# Fitting a minibinder to a tetratricopeptide repeat protein

A helical tyrosine, followed directly by a valine and a methionine, marks an oily patch in a site otherwise rich in serines and charged side chains. It belongs to our target, a tetratricopeptide repeat-containing protein from Enterobacterales.

Target sequence: MLFILSIFSVSVAAGGYADKPTAQASELSKKYVMADESAKPSVLQDFDHLARDNPDNVNVIRSYTSILSSRGEYEKAISLLEPVNKARNNPSLLLQECMLKDRINDGDAACYKHVISLSERSGSENMDYLMALFFTDDGRFEAEMKKLAASNPSLSRDFVIFDQDKRQLLLSLYP

The starting binder has 79 residues, forming an acidic N-terminal loop and three helices.

Starting sequence: DEDDFILLSAEELIPLLRYYLRKVKKGKLSPKEARRSAFLLFQFFSQFRKNSNNEDDIEEARKAFDEFEREVERVLRRQ

Computed backbone of the complex, before any changes:
């Protein structure tokens, strides 16, 4: 914690991350992707422990539920996201919950509309905002897509995902 | 915004993407494993891009990811 003496907001003890559980999630994510398939369940067990000890840490929950989703464990991912999303107003993490529920045929347009509302209140009119507009057939979609392309041209290369219909896009994210 | 951060740095993410490209090219991943990996590595790249302010690193990571994804698509198409 040598940077406690600094006027700069830099965390060295967590390897440049905001907090220690976030750094641990990064390490477990790396360990998971580097492990042989037979060793991945052991890493998941460690990650599960980290998530249980840090159930309100957005970075721990986001990274763990991304791994769970890649494995088709959608209901478990949803169960971890719901408490965090009730306690926090993170449109990105809420969008993840909306899409996972949609993937298991428990989708709700109100969920996506909540993402839209949170994004507009916080000024976070980004890629996640476009996703929510897309899934609700919101009439603002085309205009907001052009606006984001103008302000962040490097993102426009990813807009090809919207050439799929909603179900195709959803299944491409959660096979 | 303060809840969003880079889980993997460029010096971690880019070699990881290249490692997975080699695994796919060498046939070390089943189609299911390749699909899972593409999904997960896309999420890591997307998070990195969202939180990085280094355009050279973003472009290098994008090139590495695109190369990996193209090879995965090629393998899946051979099914």
């Amino acid at each position: 914690m040598l940077f406690i003496l600094s006027i700069f907001s830099v965390s060295v003890a967590a390897g440049g991350y905001a907090d220690k559980p976030t750094a641990q999630a990064s390490e477990l994510s790396k360990k998971y992707v580097m492990a042989d398939e037979s060793a991945k369940p052991s890493v998941l067990q460690d990650f599960d422990h980290l998530a249980r000890d840090n159930p309100d840490n957005v970075n721990v929950i986001r990274s763990y539920t991304s791994i769970l989703s890649s494995r088709g464990e959608y209901e478990k991912a949803i169960s971890l996201l719901e408490p965090v999303n009730k306690a926090r107003n993170n449109p990105s993490l809420l969008l993840q919950e909306c899409m996972l529920k949609d993937r298991i045929n428990d989708g709700d347009a109100a969920c996506y509309k909540h993402v839209i509302s949170l994004s507009e209140r916080s000024g976070s009119e980004n890629m996640d905002y476009l996703m929510a507009l897309f899934f609700t057939d919101d009439g603002r979609f085309e205009a907001e897509m052009k606006k984001l392309a103008a302000s962040n041209p490097s993102l426009s290369r990813d807009f090809v995902i919207f050439d799929q219909d909603k179900r195709q896009l959803l299944l491409s994210l959660y096979p | 915004d303060e809840d969003d951060f880079i889980l993997l740095s460029a010096e971690e993410l880019i070699p990881l993407l290249r490692y997975y490209l080699r695994k796919v090219k060498k046939g070390k991943l089943s189609p299911k494993e390749a699909r899972r990996s593409a999904f997960l590595l896309f999420q890591f790249f997307s998070q990195f891009r969202k939180n990085s302010n280094n355009e050279d690193d973003i472009e290098e990571a994008r090139k590495a990811f695109d190369e990996f994804e193209r090879e995965v698509e090629r393998v899946l198409r051979r099914q």

Every structure and outcome here is a prediction, with no measured affinity behind it. Each design mutates the best binder so far, which we call the baseline. Mutations always refer to the binder.

## Design 1: L16F and R49H

The pair L16F and R49H is predicted to be harmful, so the starting binder remains the baseline. In helix 1, F16 keeps the leucine's contacts with target V33 and M34 and adds K30. In helix 2, H49 gives up the arginine's salt bridge to target D158 and rests against L155. The binder also shifts, and we cannot tell which mutation is responsible.

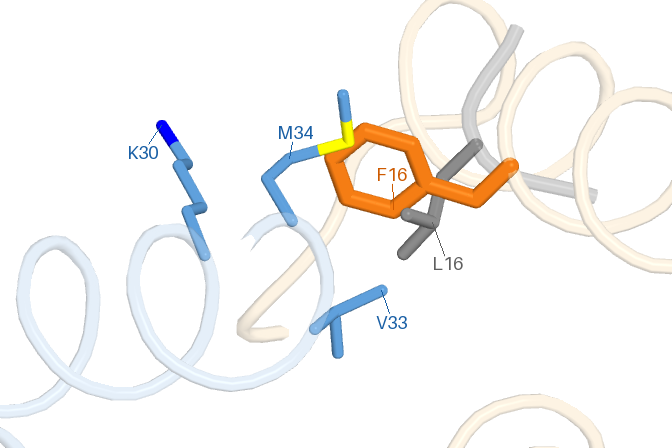
L16F beside target K30, V33 and M34, with the old side chain gray, the new one orange and target residues blue. Dashes in these pictures mark polar contacts in a single prediction; only those that persist from model to model count as bonds in the text.

## Design 2: F5Q

F5Q comes out ahead in the prediction and becomes the baseline. The loop phenylalanine lies against target T22 and N59. In the shifted pose, glutamine sits along target Y17 and A18 and hydrogen-bonds to the backbone of G16 and A18, while its own backbone bonds to N59. An amide can satisfy exposed peptide groups as a phenyl ring cannot, which probably explains the gain.

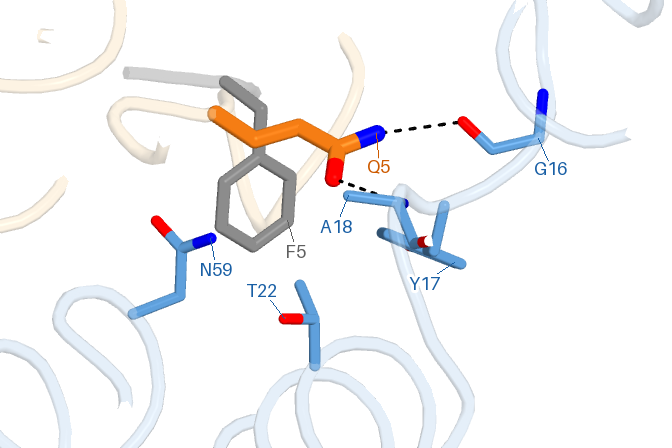
F5Q with target G16, Y17, A18, T22 and N59.

## Design 3: D1N, R49A and D66E

Together, D1N, R49A and D66E rank higher, and all three carry forward. Residue 1 goes from grazing target N90 to having no steady partner, and A49 abandons the arginine's contacts with target L155 and D158. In helix 3, the longer E66 forms a salt bridge to target R157 that D66 lacks in the baseline. The binder's loop also gains backbone hydrogen bonds to target N59 and R62. Credit cannot be divided, but the R49 salt bridge appears dispensable.

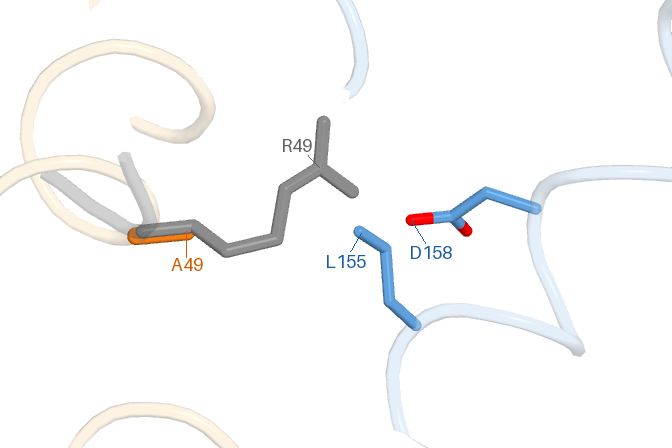
R49A with target L155 and D158.

## Design 4: Q5R

Q5R is expected to hurt badly and is dropped. Arginine hydrogen-bonds to the backbone of target A14 but loses the glutamine's hold on G16, Y17 and A18. The pose shifts, and binder E2 and D3 lose their backbone bonds to the target. Being polar is apparently not enough here: length and hydrogen-bond geometry seem to matter.

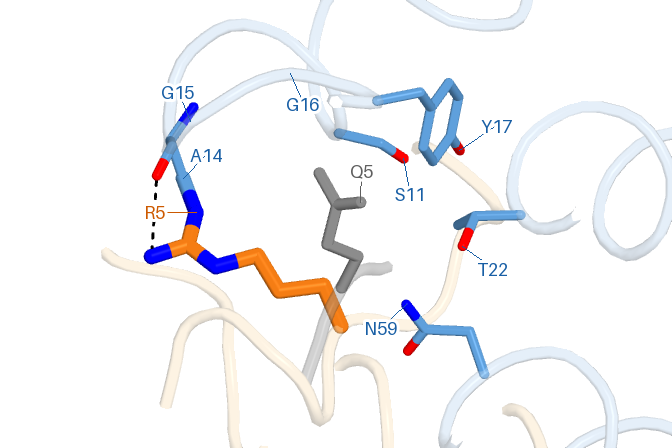
Q5R with target A14, G16, Y17, N59 and their neighbors.

## Design 5: I6F

With I6F the binder ranks lower, and the baseline stands. Both side chains at this loop position only brush target Y17, and binder L7 even gains a backbone hydrogen bond to that tyrosine. The contacts do not explain the setback.

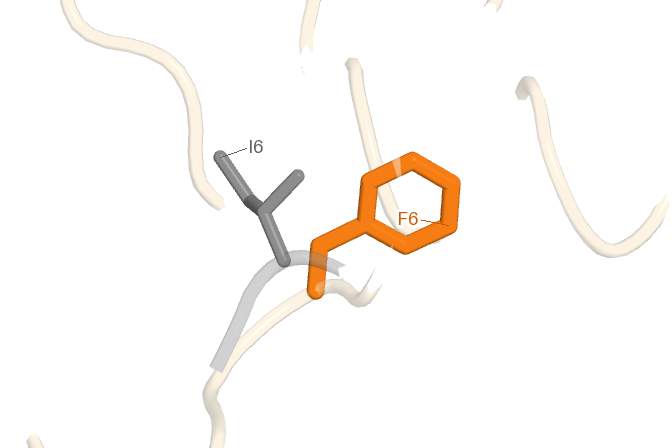
I6F, with no target residue close enough to be drawn.

## Design 6: F39Y and L41M

F39Y with L41M is predicted to be helpful, giving a new baseline. Both lie in helix 2. Y39 keeps the phenylalanine's contact with target P175 but loses S70, while M41 just reaches target V33, where leucine has no steady partner. These changes are modest, so the benefit may be indirect. The binder's loop rearranges its backbone bonds, with D3 now bonding to target N59 and L7 to target Y17.

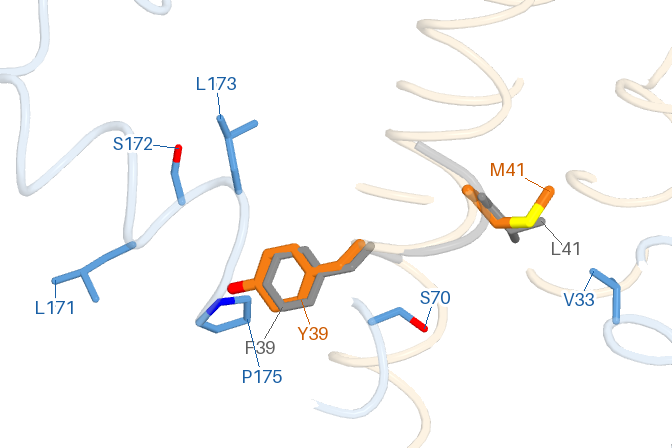
F39Y and L41M with target V33, S70, L173 and P175.

## Design 7: Q5S and F44Y

Q5S plus F44Y comes out behind in the prediction, and neither is kept. Serine hydrogen-bonds to target N59 but seems too short to bridge to the G16 and A18 backbone as glutamine does. In helix 2, Y44 rests on target S29 just as phenylalanine does. Position 5 is the likelier cause, though the pairing leaves that unproven.

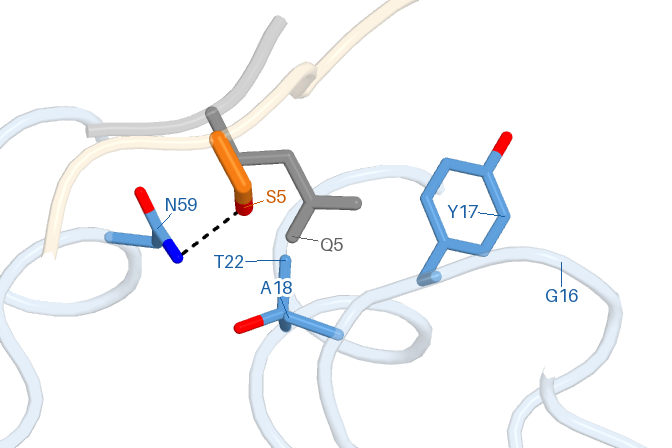
Q5S with target G16, Y17, A18, T22 and N59.

## Design 8: E12T, F45H and E55K

Combining E12T, F45H and E55K is predicted to be very harmful, so the baseline is unchanged. In helix 1, T12 loses the glutamate's salt bridge to target K30, along with its unfavorable proximity to E27. In helix 3, K55 loses a hydrogen bond to target S154. Position 45 has no steady target contact either way, so any effect there might act through the binder's own fold. The pose shifts, and no single culprit emerges.

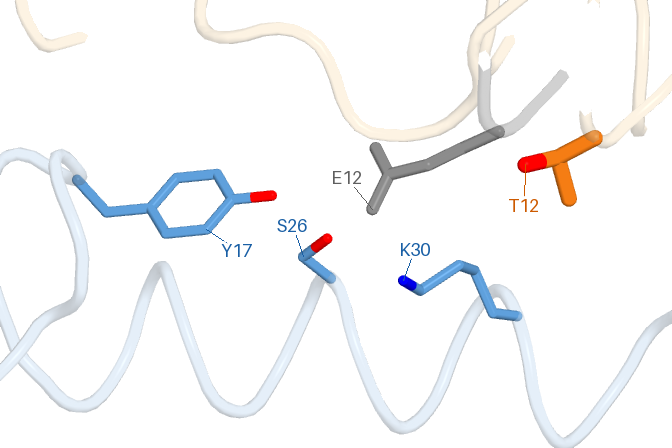
E12T with target Y17, S26 and K30.

## Design 9: E12Q, E33Y and L40A

The set E12Q, E33Y and L40A ranks far lower and is discarded. Q12 still lies against target K30, without the salt bridge. In helix 2, Y33 removes a like-charge approach to target E37 but only skims S70 and R71. L40 nestles among target Y32, S66, I67 and S70, whereas alanine hardly reaches the serines. Emptying that partly hydrophobic pocket is a plausible cause of the decline and the altered pose.

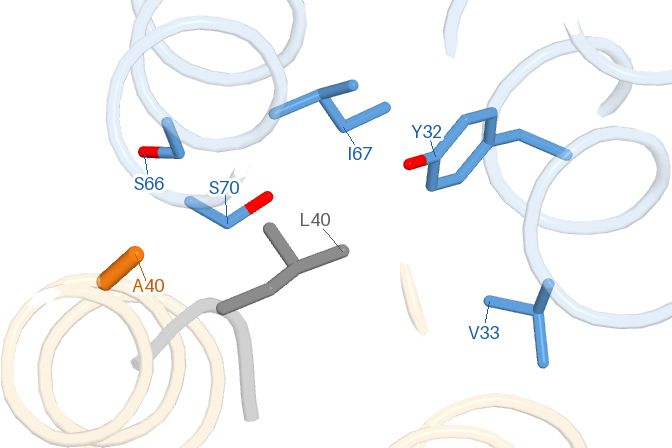
L40A with target Y32, V33, S66, I67 and S70.

## Design 10: D3L, L7M and L40S

D3L, L7M and L40S fall far behind in the prediction, leaving the baseline in place. In the loop, L3 loses the aspartate's salt bridge to target R88 and its contact with V58. M7 extends to target N59 and S63 but loses the backbone bond to Y17. S40 hydrogen-bonds to target S70 while leaving Y32 and I67 uncovered, probably a poor exchange for burying a leucine. The pose moves again.

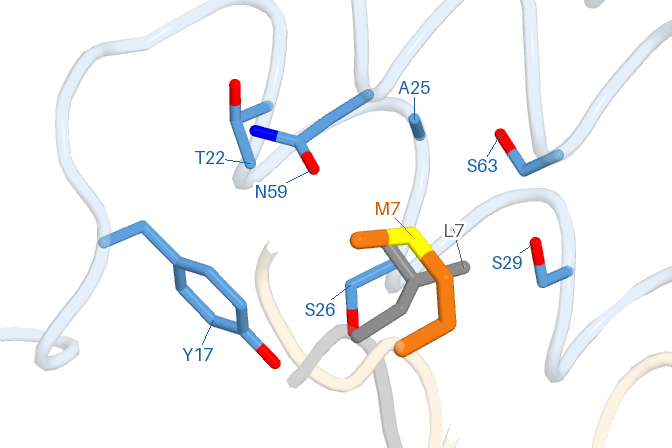
L7M with target Y17, A25, S26, N59 and S63.

## Design 11: E12S

E12S is predicted to be harmless but brings no gain, so E12 stays. Serine keeps only a glancing contact with target K30, shedding both the salt bridge and the repulsion from E27, and those effects may cancel. Losing this bridge alone is therefore unlikely to explain designs 8 and 9.

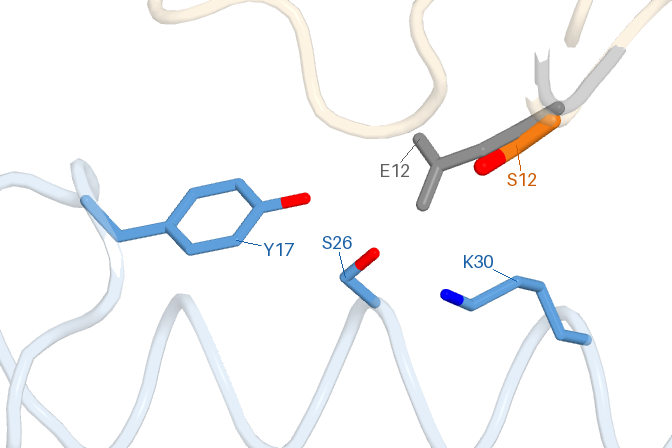
E12S with target Y17, S26 and K30.

## Design 12: R35M, R36Y and K50E

The combination of R35M, R36Y and K50E is expected to hurt severely and is not adopted. In helix 2, M35 grazes target P175 much as arginine does. Y36 relieves a like-charge pairing with target R71 and trades contact with S70 for P175. K50 hydrogen-bonds to target S92 and forms a salt bridge with D128; glutamate loses both and sets acid against acid. That reversal is the most obvious suspect, even though it removes repulsion from target R62.

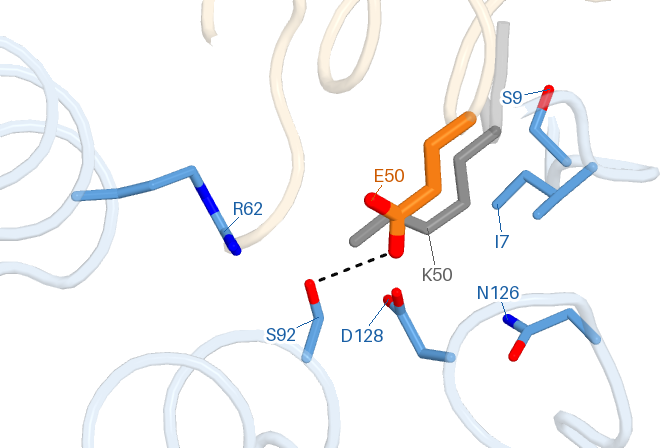
K50E with target R62, S92, N126 and D128.

## Design 13: L40E and R62E

L40E with R62E ranks much lower, and the baseline holds. E40 still touches target Y32 and finds a salt bridge to K40, but it leaves S66, I67 and S70 and approaches the acidic E37. A carboxylate is likely a poor occupant of the leucine's pocket. In helix 3, E62 swaps the arginine's partners, attracting target R157 and repelling D158. The binder shifts, and either mutation could contribute.

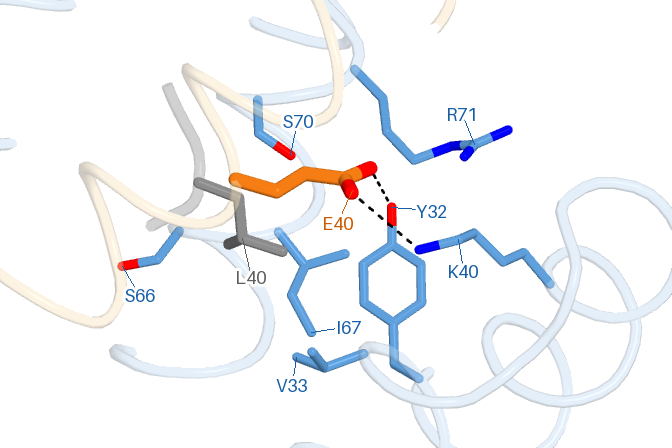
L40E with target Y32, K40, S66, I67 and S70.

## Design 14: E12D and L40F

Pairing E12D with L40F is predicted to be harmful, and both are set aside. D12 preserves the salt bridge to target K30. F40 contacts target Y32, V33 and S70 but loses S66 and I67. Since position 12 tolerates serine, the ring is the likelier problem. The penalty is smaller than in the other designs that replace L40, hinting that greasy bulk compensates in part but shape matters too.

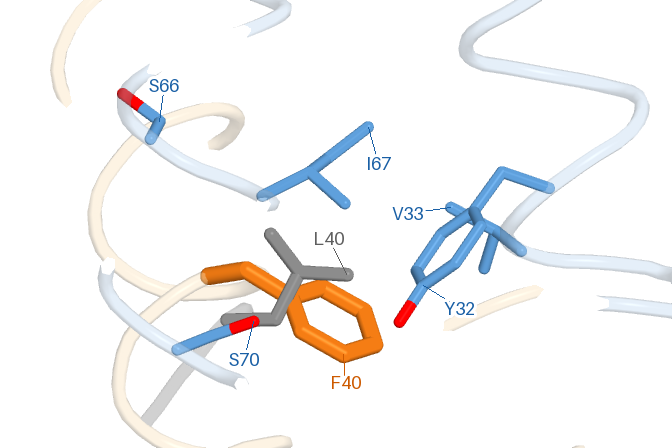
L40F with target Y32, V33, S66, I67 and S70.

## Design 15: N1Y, E33L and R62Y

With N1Y, E33L and R62Y, the binder comes out far behind in the prediction, so none is retained. Y1 loses light contacts around target N90, and L33 no longer meets target E37. Y62 lies against target R157 and D158, replacing the salt bridge to D158 with a hydrogen bond. That weaker charge pairing may matter, but so may the loop, where binder Q5 and L7 lose bonds to target G16 and Y17.

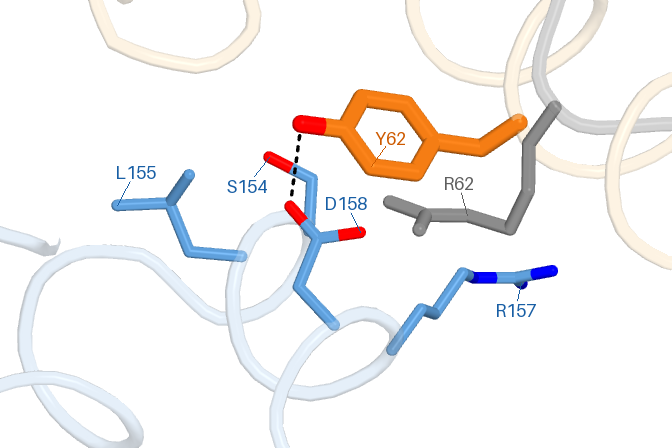
R62Y with target S154, L155, R157 and D158.

## Design 16: Y19H, R36Q and Y39S

Y19H, R36Q and Y39S are together expected to help, and they form the new baseline. In helix 1, H19 still covers target V33 and M34, with its hydrogen bond moving from the backbone of M34 to that of V33. Q36 keeps the arginine's contacts with target S70 and R71 without the charge repulsion. The small S39 touches target S70 and P175 and hydrogen-bonds to the L173 backbone, while binder F42 gains contact with target I161. Less repulsion and a closer fit are reasonable explanations, though no mutation is isolated.

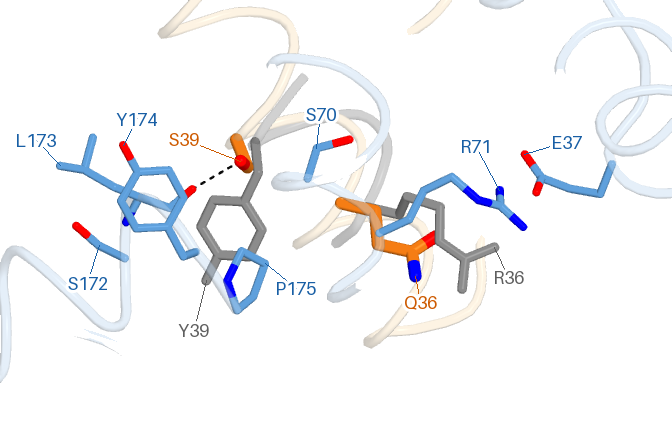
Y39S and R36Q with target S70, R71, L173 and P175.

## Design 17: E66K

E66K leaves the predicted ranking about level, and E66 is retained. Lysine only brushes target V160, losing the salt bridge to R157 but also the repulsion from D158. As at position 12, an acid facing both charges seems to contribute little overall.

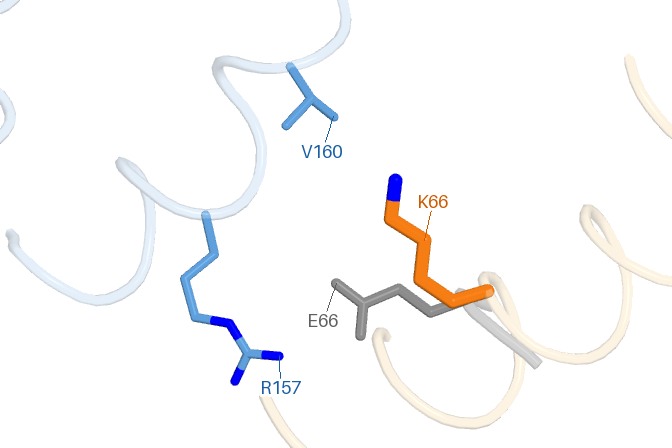
E66K with target R157 and V160.

## What this target wants

Design 16 is the best overall, ranking far higher than the start with a confidently predicted interface. It carries D1N, F5Q, Y19H, R36Q, F39S, L41M, R49A and D66E.

Final sequence: NEDDQILLSAEELIPLLRHYLRKVKKGKLSPKEARQSASLMFQFFSQFAKNSNNEDDIEEARKAFEEFEREVERVLRRQ

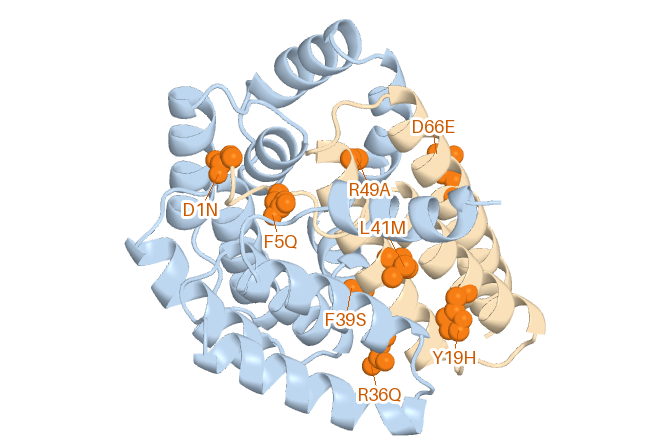
The final complex, with the target pale blue, the binder pale orange and side chains that differ from the start as orange spheres.

The predictions favor a binder loop held by hydrogen bonds, with glutamine at position 5 reaching the backbone of target G16 and A18. This is the clearest preference, since phenylalanine and arginine each do worse in single-mutation comparisons. Next door, they favor isoleucine over phenylalanine at position 6.

In the middle of the interface, they favor leucine at binder position 40 against target Y32, S66 and I67. Every design with a small, charged or aromatic replacement ranks lower, although each carries other mutations. Binder L16, H19 and Y20 cover the neighboring patch around target V33, and the best model places neutral, polar Q36 and small S39 near target S70.

Among the charges, the predictions support keeping binder K50 opposite target D128, R62 opposite target D158 and D3 opposite target R88, again on evidence from combined mutations. The salt bridges from binder positions 12, 49 and 66 look expendable. The changes to avoid are those that unseat the loop, vacate the leucine's pocket or turn an acid toward target D128.